Reading a minibinder interface with uroporphyrin-III C-methyltransferase

The target is uroporphyrin-III C-methyltransferase from Bacillales: MVIQLKRIYEETEEKEGRRVLVDGVWPRGIAKDKAKVDEWARDVAPSKQLRQWFSHDPEKFDEFKEKYKQELEQNTEQAEALDQLKQTVREQNKQVTLVFAAKEETYNHARVLKEILDRQPKDS

The starting design is a 68-residue minibinder: SQEEAEDDMFDDELLEFLAEQGPRSAAEYRAAFRLHYGGDYDGVPDEALREDFEIFQRVMRRWMRRRQ

Structure prediction before any mutation:
Amino acid sequence: MVIQLKRIYEETEEKEGRRVLVDGVWPRGIAKDKAKVDEWARDVAPSKQLRQWFSHDPEKFDEFKEKYKQELEQNTEQAEALDQLKQTVREQNKQVTLVFAAKEETYNHARVLKEILDRQPKDS
Amino acid sequence: SQEEAEDDMFDDELLEFLAEQGPRSAAEYRAAFRLHYGGDYDGVPDEALREDFEIFQRVMRRWMRRRQ
């Protein structure tokens, strides 16, 4: 039932469901045919400017969440990517793993996406 | 194709940054990523980064030819 978060460099487990990479740039050091990524949602990622400003600083995480949510609402490409990700989660009955490269496993954009996806209303 | 899959691993902004840094070795390649992305890739083994650097070199050569 639970949407999972997993760093792409960790071993893949059987109960991950559909593995969706949510980074804007392909992770270094792993070939596409070995990554076991089912979908690359590259456009859902934070803008480069926002990512660089945030730098995974825990003190900035609350502000990062607000800024990232604003991007997802206001930027057409990010909004469309988020809508597609929401649909994927519904179709997969939440058997989805959001995959990311960042070494910081708590204060990152994948966590924000999980919060958004966990709170989406059911259809109609 | 293999070339299309490789090219897709790099966007234009990343390639512009890497062209600016001009890494000539896997070690300089890692340093460029640390400069641009902080420590996100510090845990990637040297062998995997060396392979990634070789892919980068092929991609950069193709990218520069396309820009003329």

The site centers on a target loop running from V25 to A31, with Y9 and the basic residues R7, K32, R42 and K48 around it. The binder gathers F10, Y29, F33, Y41 and D52 around the target's R28, rests M9 on target W26 and K32, and pairs D8 with target K32 and R42.

All structures and binding outcomes here come from computed predictions of the interface, and none is measured. Each trial mutates the current lead, meaning the best binder so far.

1. Against the target, the G43D variant is predicted to perform better than the starting design. Glycine in this binder loop has no steady contact, whereas aspartate forms a salt bridge with target R7 and lies against target K103. Placing an acid between two basic side chains plausibly explains the gain, and G43D is carried forward.

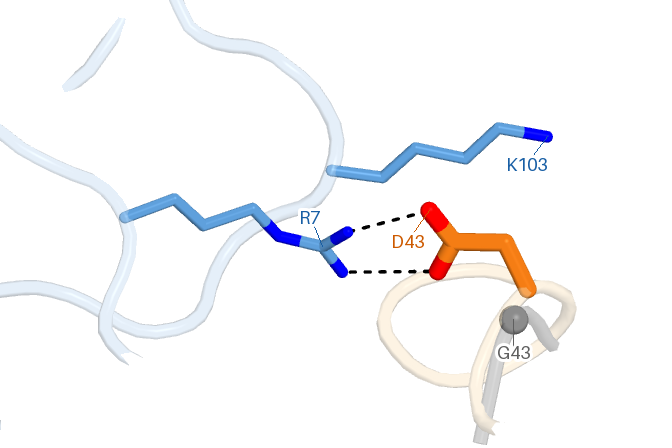
G43D beside target R7 and K103, with the old residue in gray, the new side chain in orange and target residues in blue. These views use one predicted model apiece and draw its polar contacts as dashes; some don't hold up in repeat predictions, and the text doesn't count them.

2. Predicted binding strength for the D8N, D43L and D52A variant is far lower than for the current lead. Removing these acids costs the salt bridges to target K32 and R42, R7, and R28, respectively, and the binder shifts position, with L43 only grazing the surface. Lost charge pairing is a likely cause, though the blame cannot be divided among the mutations.

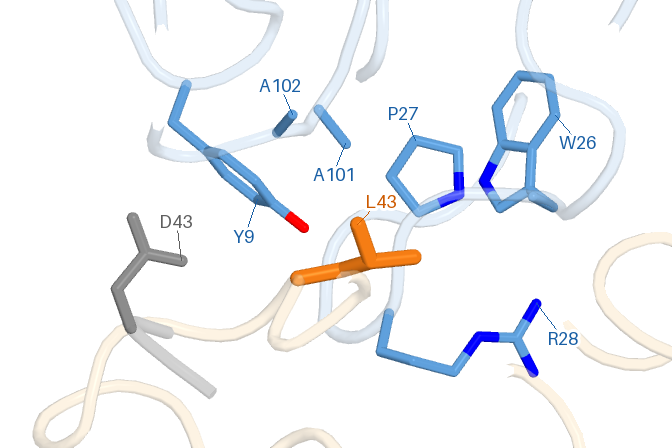
D43L near target Y9, R28, A101 and A102, with the old binder laid onto the new pose.

3. After M9V, D43E and A48Q, the binder is expected to bind much more loosely. In the current lead, M9 of helix 1 sits on target W26 and K32, D43 pairs with target R7, and A48 of helix 4 touches target G29. The variant cannot be placed reliably, so there are no new contacts to explain the loss.

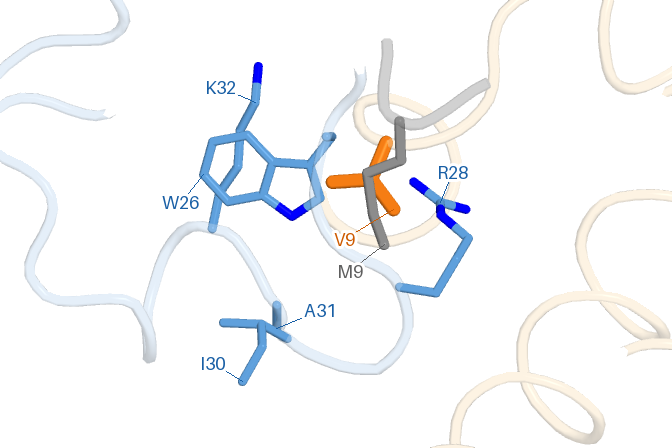
M9V with target W26, R28, I30, A31 and K32.

4. The D11E, D43A and A48K variant brings a large loss in predicted affinity. Binder position 11 switches its salt bridge from target K48 to R42, A43 touches target A101 but cannot pair with R7, and the new lysine stays on target G29. The binder moves, pulling M9 off target K32 and F10 off target R28. Dropping an acid while adding a base probably suits this basic surface poorly.

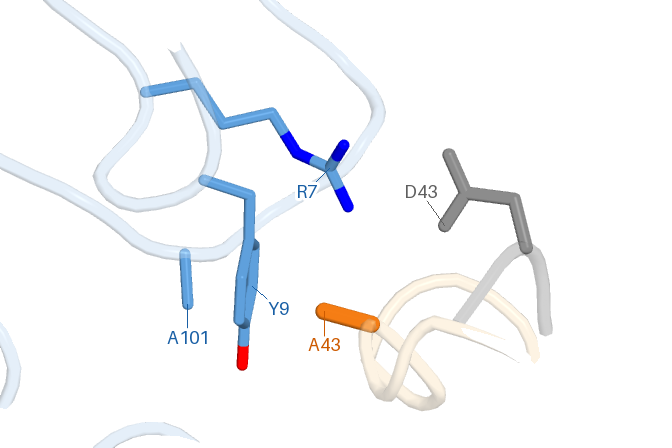
D43A near target R7, Y9 and A101, with the old binder laid onto the new pose.

5. Here's the deal with F33I, D40N and D52P: the variant is predicted to bind far worse. F33 and D52 normally flank target R28, while D40 hydrogen-bonds to target R7 and H56. No dependable bound structure emerges. Proline removes a charge and may distort helix 4, but this trial does not isolate its effect.

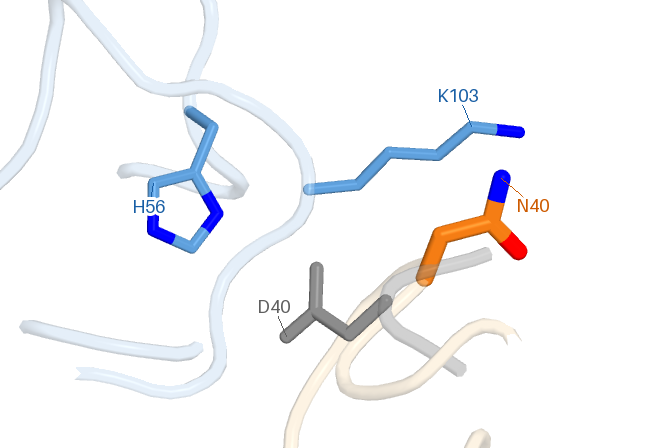
D40N with target H56 and K103.

6. The computed binding call for D8E, F33I and D52E is a gain. E8 keeps the salt bridge to target K32 but not R42, I33 in helix 3 still leans on target R28, and E52 still pairs with that arginine. Elsewhere, M9 reaches target A31, G39 makes a backbone hydrogen bond to target K103, and Y37 settles against target R28 as F10 eases away. Each swap preserves acidic or hydrophobic character, though none can claim the credit alone. All three join the current lead.

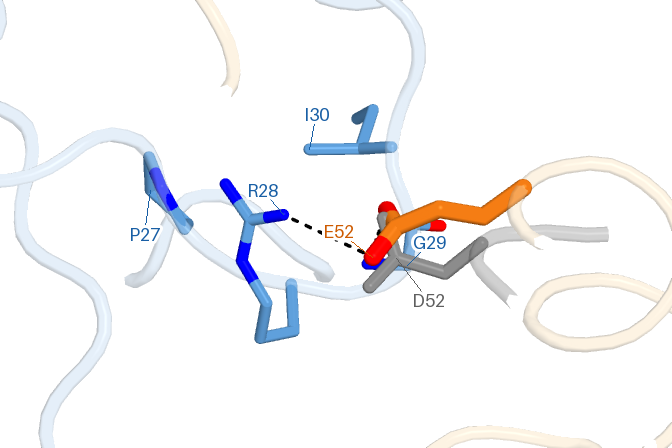
D52E beside target P27, R28, G29 and I30.

7. Against the target, the Y29E, Y41W and A48Y variant is predicted to perform far worse than the current lead. Beforehand, Y29 just brushes target R28, Y41 nestles among target Y9, P27 and R28, and A48 faces target G29. Larger rings might crowd the loop, but without a trustworthy model of the complex that remains a guess.

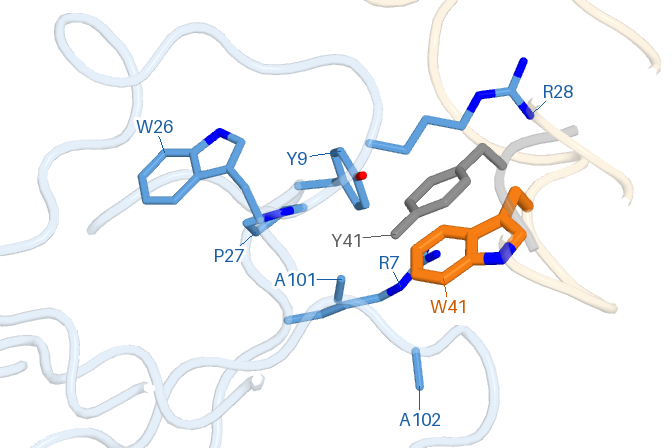
Y41W among target residues including Y9, P27 and R28.

8. Modelled binding strength for the F10N, D40W and E51Y variant is much lower than for the current lead. F10 and D40 touch the target only lightly in that design, while E51 forms a salt bridge with target K34. The variant sheds two acids and has no clear docking position, leaving the cause unresolved.

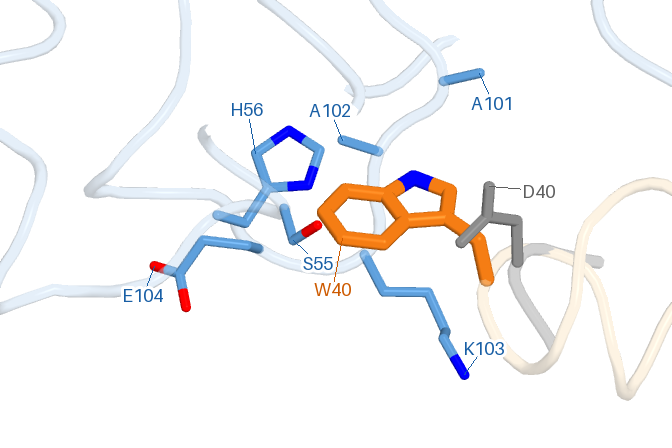
D40W near target H56, A102 and K103, with the variant laid onto the earlier design's pose.

9. After M9W, D43Y and E52W, the binder is expected to hold on far more loosely. Bulky aromatics replace the methionine on target W26 and the acids paired with target R7 and R28. Both crowding and lost charge could matter, although the prediction offers no reliable arrangement to inspect.

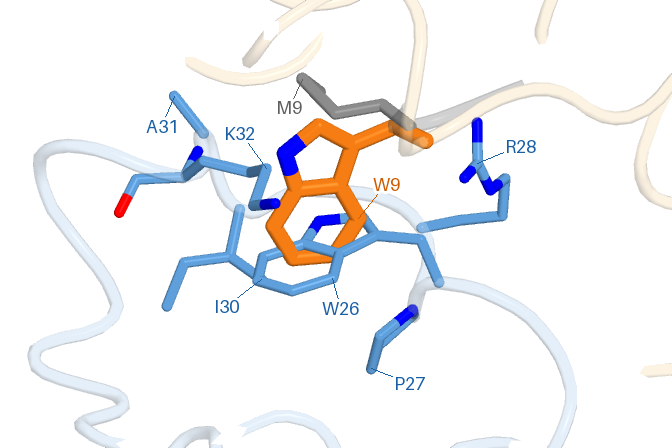
M9W near target W26, R28 and K32, with the variant laid onto the earlier design's pose.

10. Combining D11M, I33D and A48H gives a steep drop in predicted affinity. In the current lead, D11 only skims target V25 and R42, I33 supports target R28, and A48 meets target G29. The variant's placement is uncertain. Losing a hydrophobic side chain at 33 or adding bulk at 48 might be responsible.

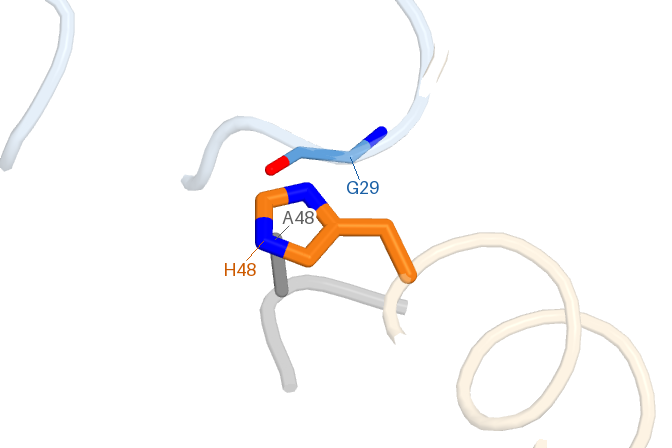
A48H beside target G29.

11. The story with M9W alone is that it binds far worse in the prediction. Tryptophan keeps the backbone hydrogen bond to target R28 and the contact with A31, but leaves target W26 and K32 for I30. This single change is enough for a large loss, suggesting that the rigid ring cannot sit where flexible methionine does.

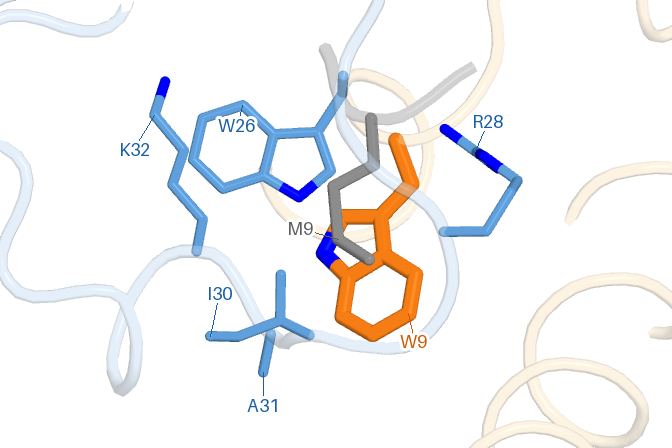
M9W with target W26, R28, I30, A31 and K32.

12. The computed binding call for E8W is essentially no change. The salt bridge to target K32 gives way to packing against target W26, K32 and W40. The added surface may offset the lost charge pair, so position 8 seems to have room that its neighbor lacks. The current lead keeps E8.

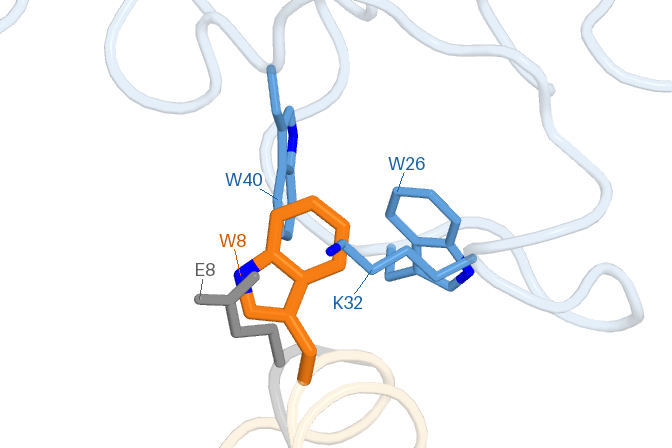
E8W with target W26, K32 and W40.

13. Against the target, the A5E, A48G and E52D variant is predicted to perform better than the current lead. E5 rests on target K32 as alanine did. G48 largely lets go of target G29, while the shorter D52 lies against it and keeps the salt bridge to target R28. F10 returns to that arginine, and D40 regains its backbone hydrogen bond to target R7. Smaller residues on helix 4 may seat the target loop better, though no mutation is isolated. All three are carried forward.

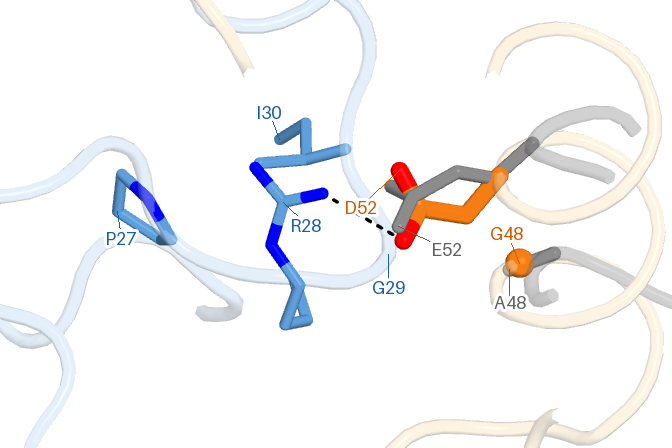
E52D and A48G beside target P27, R28, G29 and I30.

14. Predicted binding strength for the E5K, M9L and I55V variant falls far below the current lead's. K5 hardly reaches target K32, L9 keeps target W26 and K32 but loses A31, and V55 gives up a faint touch on target A31. These modest changes do not fully explain the drop, although repulsion between the two lysines may contribute.

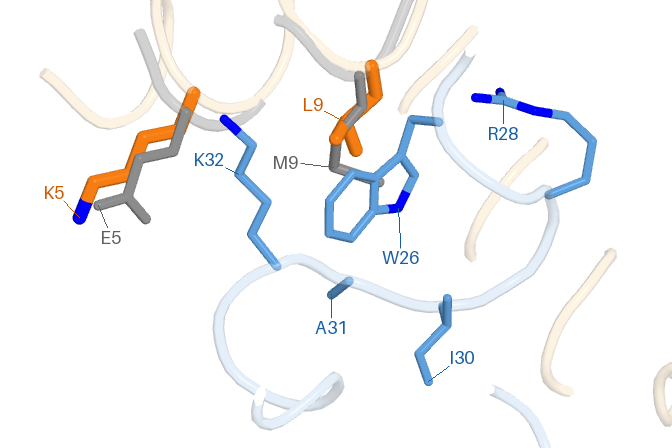
M9L and E5K with target W26, R28, I30, A31 and K32.

15. After Y41M, L49Q and D52A, binding is expected to be much looser. The mutations remove the ring lying on target Y9, P27 and R28, a leucine grazing target G29, and the acid paired with target R28. No convincing complex is modelled, but altering two of that arginine's partners at once is a plausible cause.

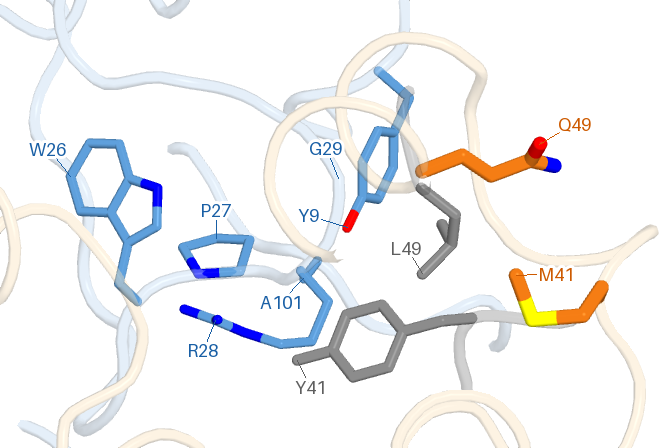
Y41M and L49Q near target Y9, P27, R28 and G29, with the variant laid onto the earlier design's pose.

16. D43W yields a large loss in predicted affinity. Tryptophan lies against target R7 and Y9 but cannot form aspartate's salt bridge. Meanwhile, Y41 loses target Y9 and P27, and D40 loses its hydrogen bond to target R7. The ring appears to cost a charge pair and disturb the rest of its own loop.

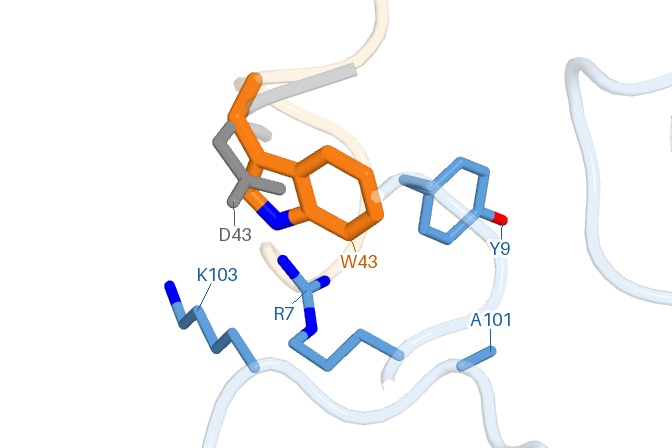
D43W with target R7, Y9, A101 and K103.

17. As for F10E, the variant is predicted to bind far worse. Phenylalanine rests against target R28, and with glutamate the binder finds no well-defined position. An acid near an arginine is therefore no guarantee of a gain. Since the ring's contact faded in trial 6 while the design improved, F10 may also help shape the binder itself.

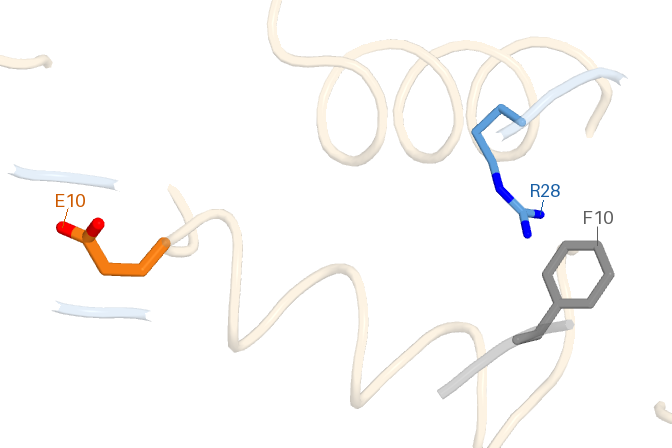
F10E beside target R28, with the variant laid onto the earlier design's pose.

The best design overall comes from trial 13: SQEEEEDEMFDDELLEFLAEQGPRSAAEYRAAIRLHYGGDYDDVPDEGLREDFEIFQRVMRRWMRRRQ

It carries A5E, D8E, F33I, G43D and A48G, with position 52 back at its original aspartate. It is predicted to bind far better than the start, and its interface is modelled with confidence.

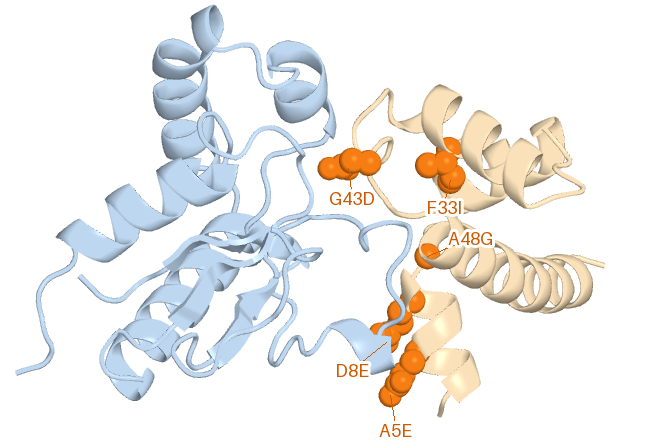
The whole final complex, with the target in pale blue, the binder in pale orange and side chains that differ from the start as orange spheres.

The predictions favor a binder that surrounds target R28 with hydrophobic and aromatic side chains, here F10, L14, I33, Y37 and Y41, and meets its charge with aspartate or glutamate at 52. They also favor methionine at 9 against target W26, A31 and K32, and aspartate at 43 against target R7, the only improvement traced to a single mutation. Around the edge, binder E8, E13 and E51 pair with target K32, K48 and K34, though tryptophan serves about as well at 8.

The clearest things to avoid are tryptophan at 9 or 43 and glutamate at 10. More tentatively, because these changes came in combinations, the predictions favor keeping tyrosine at 41, staying as small as alanine or glycine at 48, and neither stripping away several acids nor adding lysines opposite this basic site.